# Nanobody variants against a fungal MADS-box protein

Target, a MADS-box domain-containing protein from Aspergillaceae: MAAKRSPIGRRRSNSPRSIRQQQTRRRNSLLRKSFEYCRECDADVFMMIRLRHNGQIVFFNSDSQWPLSREQLASHYPKPQEITWNELAAKYSSPKICDKSHKEK

Starting nanobody (VHH): EVQLVESGGGLVQPGGSLRLSCAASGRTSSILVMAWYRQAPGKGRELVAGIILDWGSYYADSVKGRFTISRDNAKNTLYLQMNSLRPEDTAVYYCAAILNVPVVISANDLRSYDYWGQGTLVTVSS

Co-folded model of the target and the binder:
Amino acid sequence: MAAKRSPIGRRRSNSPRSIRQQQTRRRNSLLRKSFEYCRECDADVFMMIRLRHNGQIVFFNSDSQWPLSREQLASHYPKPQEITWNELAAKYSSPKICDKSHKEK
Amino acid sequence: EVQLVESGGGLVQPGGSLRLSCAASGRTSSILVMAWYRQAPGKGRELVAGIILDWGSYYADSVKGRFTISRDNAKNTLYLQMNSLRPEDTAVYYCAAILNVPVVISANDLRSYDYWGQGTLVTVSS
């Protein structure tokens, strides 16, 4: 079922259609910023996005020599820095952003 | 430049197990994604599972918990372990690959895959 039942309220509401449009705009903005970062800061980015509501997978890769495999990273010097979800959540506590909490895998 | 050859298909009873293999040859160092698709009679090809290098894997909802994808990069071989097989899993299974180039791609889109094998038949029948 691609579209959920989508009752449009007569006052401001978070209809499924409005939520999906916001999700698309945010994803496109993330891709644009990632591309701009690679171009402007001479960096490489690999990003994989799964949309939980329909299982769509989109990814961006800036270079054919990127990303490194886990095996290659294990021997990489200096040791790669790892930043976790919990570290980011603690730093950027935001009570209400887009609907990311639905638990599909 | 890349060739994919599937093997391991066959006839199996419901509830049984089967392991598919896909041997990759040629310019295999340029492969970013390997995946399994399947095509049942009268239907289009559908995603079963995919894997990105040695980082992560993804699965169609219909096979989660029953199928496991894995990749041996040293041997350039992709595997699909299929457990708890059902008659609905009967299909020709295809190995597919996406090259590692600078690109934005959709892993669910058949047109994103640069190379395909010729398929191996899996029949689940009592």

The site centres on a target strand running from Gly55 to Asn61, which pairs with the binder's CDR3 through backbone hydrogen bonds. CDR1 and CDR2 cover a hydrophobic patch that includes target Phe46, Met48, Phe59 and Pro67, and CDR2 also reaches the target stretch from Leu68 to Leu73.

All structures and outcomes here are computed, and none is measured. Numbering is sequential along each chain and follows no antibody scheme. Edits are always to the binder, and each trial is compared with the template, the best design so far.

## Trial 1

Changing isoleucine 52 to phenylalanine in CDR2 and valine 103 to glycine in CDR3 is predicted to improve binding greatly. Phe52 stays against target Phe46 and trades Met48 for Phe59 and Pro67, plausible partners for an aromatic ring. Gly103 keeps the backbone hydrogen bond to target Asn61. Their contributions are not separated here, and both edits enter the template.

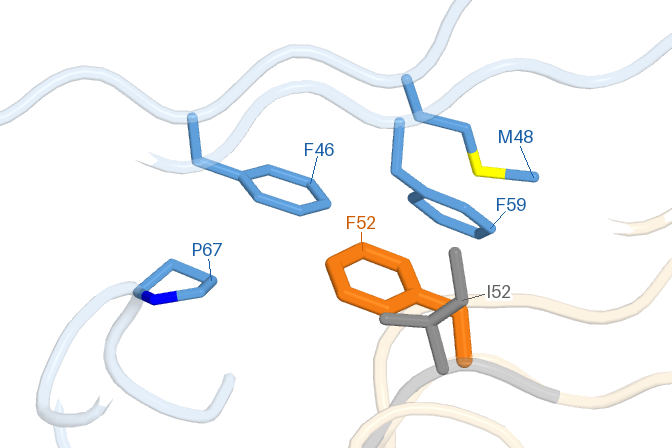
Isoleucine 52 to phenylalanine beside target Phe46, Met48, Phe59 and Pro67, with the old side chain gray, the new one orange and target residues blue. The close-ups each come from a single predicted structure, whose polar contacts are dashed; some don't hold up in repeat predictions, and the text doesn't count them.

## Trial 2

In CDR3, glycine 103 to valine and valine 104 to tyrosine are predicted to destabilize the complex severely. The bond to target Asn61 persists, and Tyr104 lies against target Leu31 and Val58, whereas valine only grazed the strand. Added contact does not explain the decline, though the extra bulk may strain the loop.

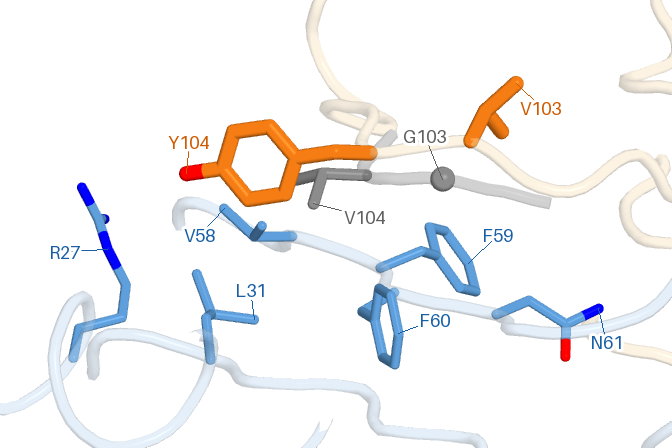
Glycine 103 to valine and valine 104 to tyrosine near target Leu31, Val58 and Asn61.

## Trial 3

Aspartate 54 to glutamine in CDR2, with proline 102 to glycine in CDR3, is expected to reduce affinity sharply. The variant cannot be placed reliably. In the template, Asp54 hydrogen-bonds to the backbone of target Arg70 and Glu71, while Pro102 rests on target Ser62 and Asp63. Disturbing those bonds or loosening CDR3 could be responsible.

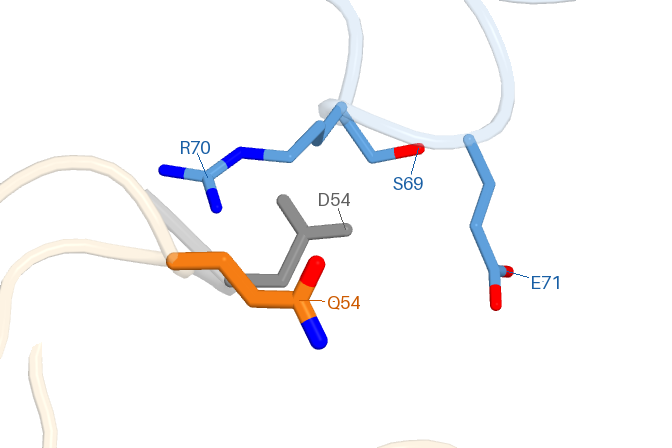
Aspartate 54 to glutamine beside target Ser69, Arg70 and Glu71.

## Trial 4

With leucine 53 to serine in CDR2 and alanine 107 to tryptophan in CDR3, the nanobody is predicted to bind far worse. Its position on the target becomes uncertain. Leu53 had only marginal contact, but Ala107 sat against target Ile57 and Phe59 while bonding to the Ile57 backbone. An indole may be too large there.

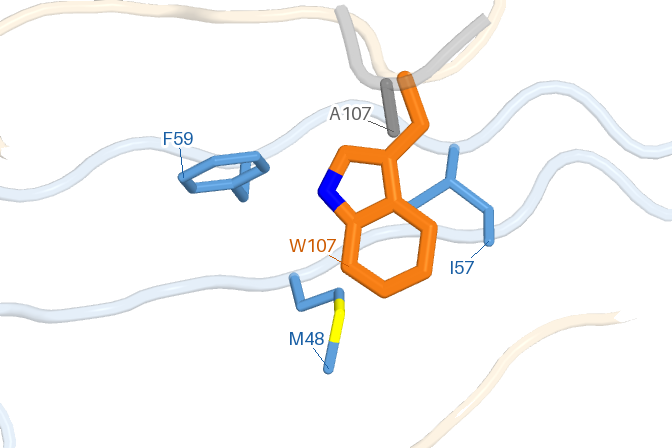
Alanine 107 to tryptophan near target Met48, Ile57 and Phe59.

## Trial 5

Valine 33 to phenylalanine in CDR1, proline 102 to valine and glycine 103 to methionine leave predicted binding about the same. Phe33 and Val102 keep their predecessors' partners. Met103 retains the backbone bond and leans on target Phe59 and Asn61, while binder Phe52 loses Phe59. Gains and losses may cancel, and the template stays.

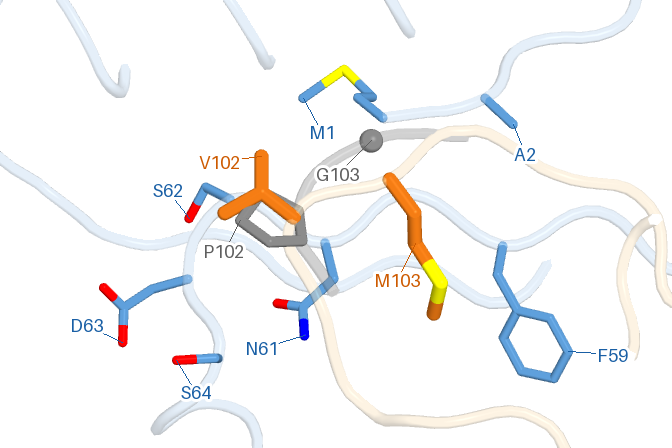
Proline 102 to valine and glycine 103 to methionine near target Phe59, Asn61, Ser62 and Asp63.

## Trial 6

Expected affinity is essentially unchanged by phenylalanine 52 to isoleucine and tyrosine 58 to phenylalanine, both in CDR2. Ile52 meets target Met48 and Phe59, and Phe58 holds target Met48 and Ile57 without a hydroxyl. This hints that Gly103 supplied much of the gain in trial 1, although Phe58 could be masking a loss. Neither edit is kept.

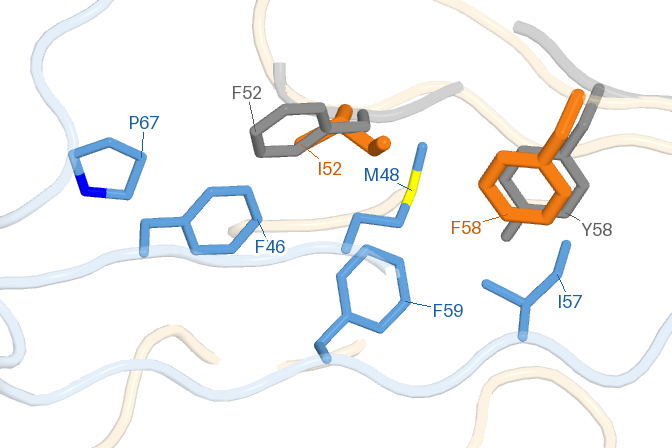
Phenylalanine 52 to isoleucine and tyrosine 58 to phenylalanine near target Phe46, Met48, Ile57 and Phe59.

## Trial 7

The CDR3 edits isoleucine 105 to valine, serine 106 to phenylalanine and asparagine 108 to glycine are predicted to impair binding. Val105 stays paired with target Phe59, and Phe106 gains target Val58. Gly108, however, gives up asparagine's contact with target Gln56 and its hydrogen bond to the Ile57 backbone, a plausible source of the loss.

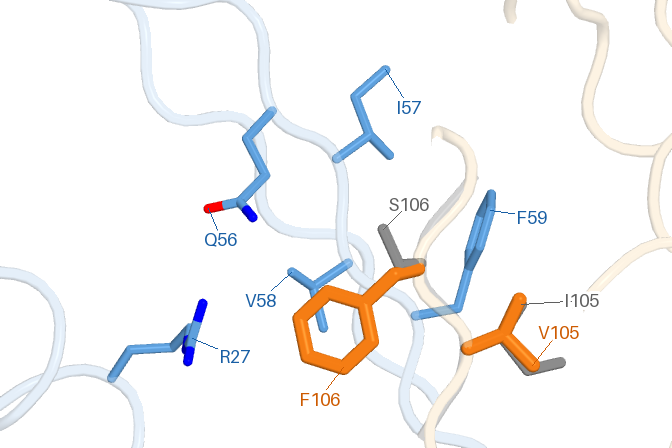
Isoleucine 105 to valine and serine 106 to phenylalanine along target Gln56, Ile57, Val58 and Phe59.

## Trial 8

Together, phenylalanine 52 to valine, tryptophan 55 to leucine and isoleucine 105 to threonine are predicted to stabilize the complex. Val52 touches target Phe46 and Met48. Leu55, in CDR2, keeps target Arg70 but loses Leu68, Ser69 and Leu73. Thr105, whose branched side chain suits a strand, adds contact with target Phe59 to its backbone bond. No single edit can be credited, and all three join the template.

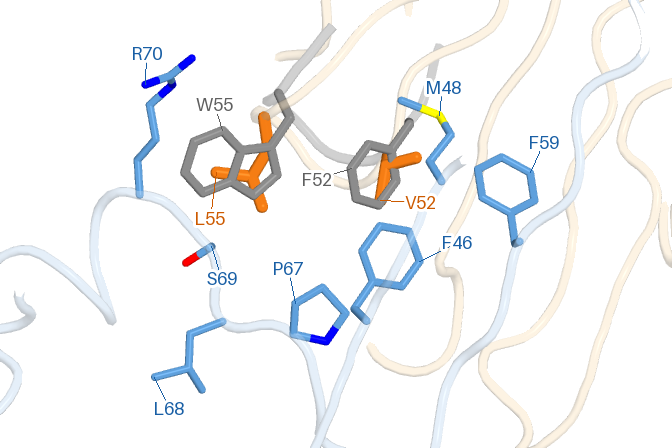
Tryptophan 55 to leucine and phenylalanine 52 to valine near target Phe46, Met48, Leu68 and Arg70.

## Trial 9

Leucine 32 to serine in CDR1 and tyrosine 58 to lysine are predicted to impair binding severely. No dependable arrangement of the complex emerges. Leu32 covered target Pro67 and Tyr58 covered target Met48 and Ile57, surfaces probably ill suited to polar replacements. Lysine may also be repelled by target Arg50.

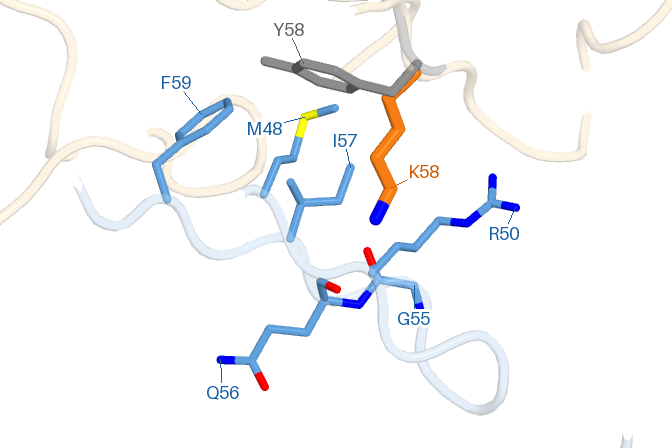
Tyrosine 58 to lysine, overlaid on the template's pose, near target Met48, Arg50 and Ile57.

## Trial 10

A variant carrying proline 102 to alanine and glycine 103 to histidine is predicted to bind much worse. Ala102 only brushes target Ser62 and Asp63, and His103 adds nothing to the backbone bond with target Asn61. The loop may fit less snugly than with valine and methionine, which maintained contact in trial 5.

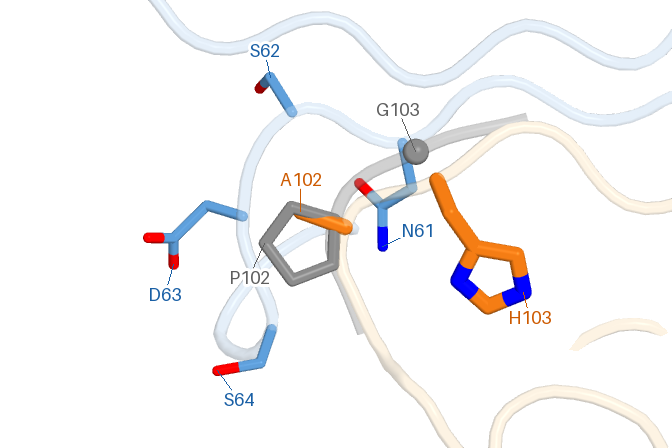
Proline 102 to alanine and glycine 103 to histidine beside target Asn61 through Ser64.

## Trial 11

Leucine 55 to threonine and threonine 105 to tryptophan are expected to reduce affinity. Trp105 gains target Asn61, but binder residues 54 and 55 both lose backbone hydrogen bonds to target Arg70. Binder Asn108 also loses target Gly55 and Gln56, suggesting that both loops shift.

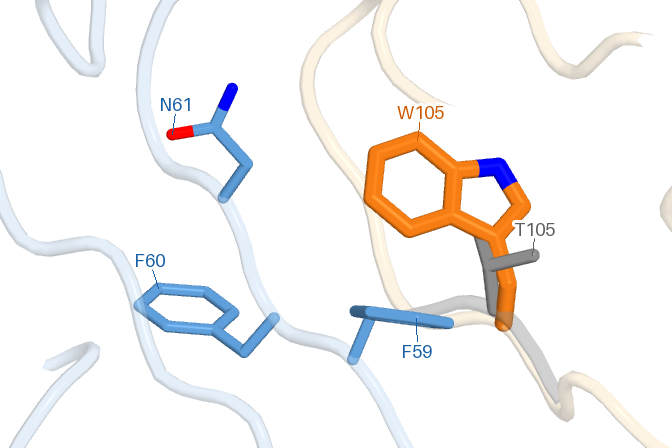
Threonine 105 to tryptophan beside target Phe59, Phe60 and Asn61.

## Trial 12

Pairing leucine 55 to serine with threonine 105 to isoleucine is predicted to destabilize the complex. Ile105 engages target Phe59 as threonine did. Ser55 still touches target Arg70 but loses the hydrogen bond to it. As in trial 11, a small polar residue may support this edge poorly.

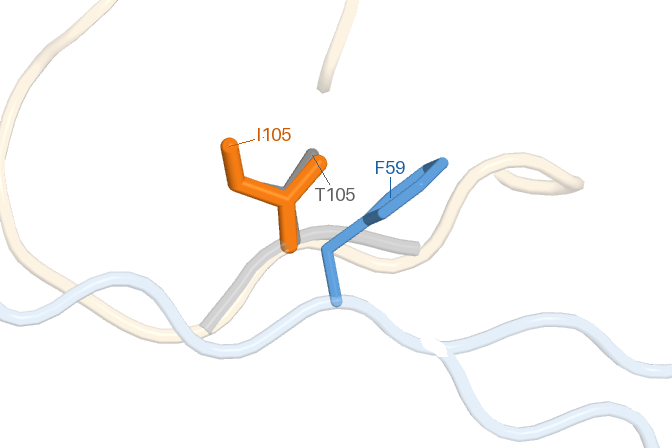
Threonine 105 to isoleucine beside target Phe59.

## Trial 13

Leucine 55 to isoleucine and proline 102 to tyrosine are predicted to impair binding greatly. Ile55 preserves the interactions with target Arg70 and adds Ser69, whereas Tyr102 keeps target Ser62 but loses Asp63. A large ring may fit badly against this target loop, though the contact changes are modest for such a decline.

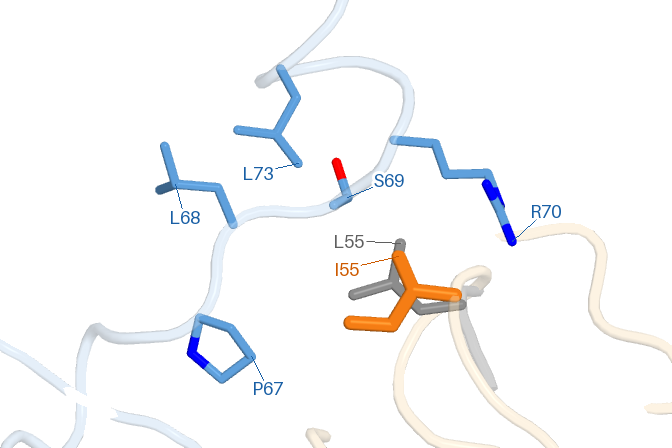
Leucine 55 to isoleucine near target Ser69, Arg70 and Leu73.

## Trial 14

After tyrosine 58 to valine, valine 104 to methionine and threonine 105 to tyrosine, the design is predicted to bind far worse. Val58 and Tyr105 of the binder keep the same partners, and Met104 moves from target Phe60 to target Val58. The contacts offer no clear explanation.

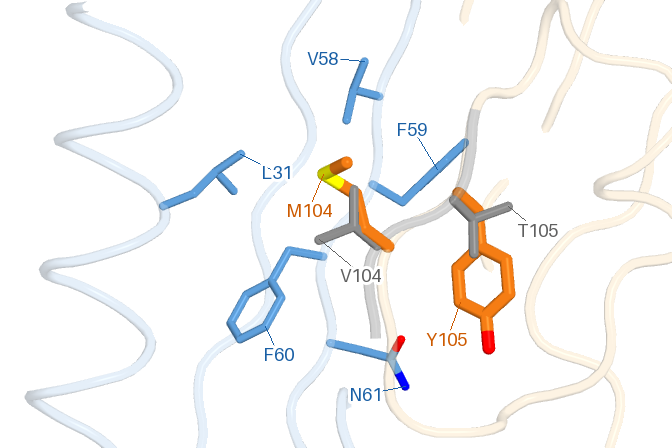
Threonine 105 to tyrosine and valine 104 to methionine along target Val58, Phe59 and Phe60.

## Trial 15

Leucine 55 to phenylalanine, with isoleucine 98 to tyrosine and glycine 103 to tyrosine in CDR3, is expected to reduce affinity steeply. The bound geometry is too uncertain to assign contacts. The replaced residues met target Arg70, Phe59 and Asn61 respectively, and the new rings may crowd the interface.

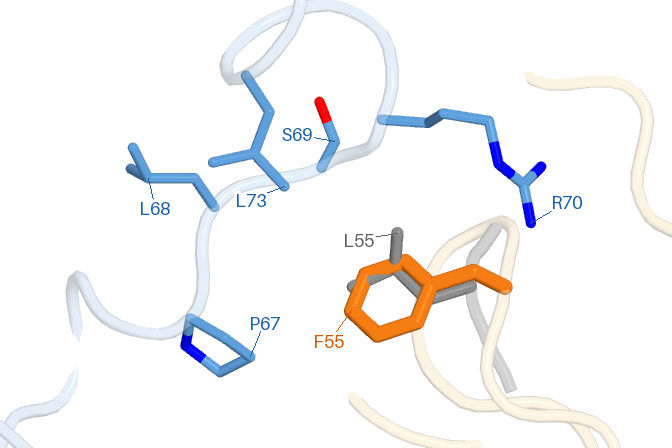
Leucine 55 to phenylalanine near target Pro67, Arg70 and Leu73.

## Trial 16

Glycine 103 to threonine, serine 106 to arginine and alanine 107 to leucine are predicted to destabilize the complex greatly. Backbone pairing survives, but Arg106 brings a positive charge close to target Arg27, and binder Asn108 loses target Gln56. Repulsion is a plausible cause, and branching at 103 may add strain.

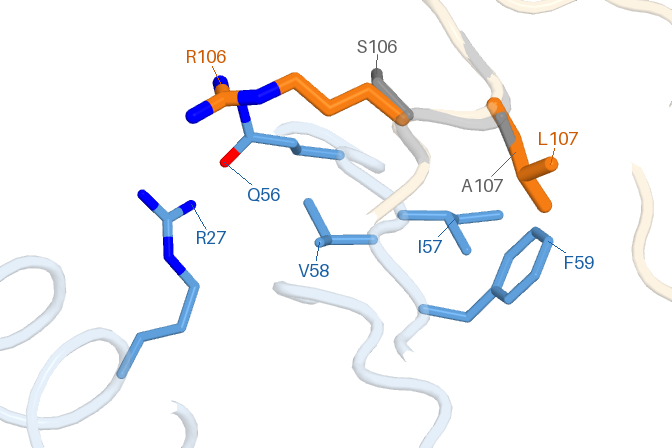
Alanine 107 to leucine and serine 106 to arginine near target Arg27, Gln56, Ile57 and Phe59.

## Trial 17

Leucine 55 to tryptophan and serine 106 to phenylalanine are expected to enhance affinity. Trp55 exchanges the hydrogen bond to target Arg70 for one to the Leu68 backbone and spreads across Ser69, Arg70 and Leu73. Phe106 covers target Val58, where serine made little contact. Burying more surface probably helps, but neither edit is isolated: trial 8 improved while removing Trp55, and trial 7 declined with Phe106. Both enter the template.

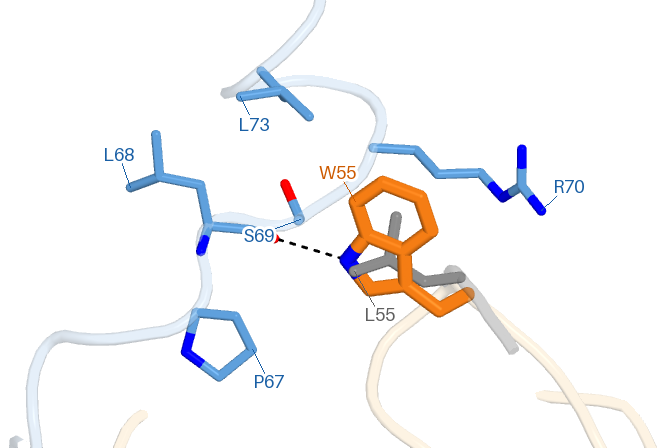
Leucine 55 to tryptophan beside target Leu68, Ser69, Arg70 and Leu73.

## Final design

The best design overall comes from trial 17: EVQLVESGGGLVQPGGSLRLSCAASGRTSSILVMAWYRQAPGKGRELVAGIVLDWGSYYADSVKGRFTISRDNAKNTLYLQMNSLRPEDTAVYYCAAILNVPGVTFANDLRSYDYWGQGTLVTVSS

Its net edits are isoleucine 52 to valine, valine 103 to glycine, isoleucine 105 to threonine and serine 106 to phenylalanine. It is predicted to bind far better than the start, with a confidently modelled interface.

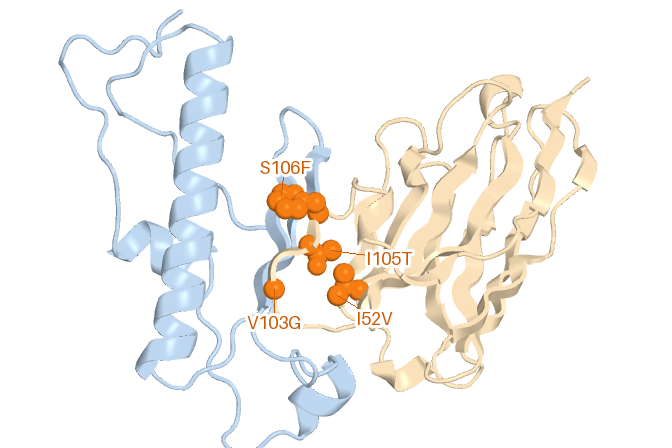
The final complex, with the target pale blue, the binder pale orange and side chains that differ from the start as orange spheres.

## What this target wants from a binder

The predictions favor a CDR3 whose residues 103, 105 and 107 pair with the backbone of target Asn61, Phe59 and Ile57, flanked by hydrogen bonds from binder Asn100 and Asn108. Compact residues suit this stretch: proline at 102, glycine at 103, valine at 104, threonine at 105 and alanine at 107, although Val102 with Met103 is tolerated. Position 106 has room for phenylalanine over target Val58.

For the hydrophobic patch, they favor binder Leu32, a nonpolar residue at 33 and 52, and an aromatic ring at 58. At the edge, Asp54 supplies hydrogen bonds to the target backbone, beside tryptophan or leucine at 55.

They disfavor positive charge near target Arg27, polar replacements at 32 and 58, small polar residues at 55, removal of Asp54 or Asn108, and aromatic rings at 102 through 105 or at 107. Because every trial combines edits, these preferences for individual positions remain inferences.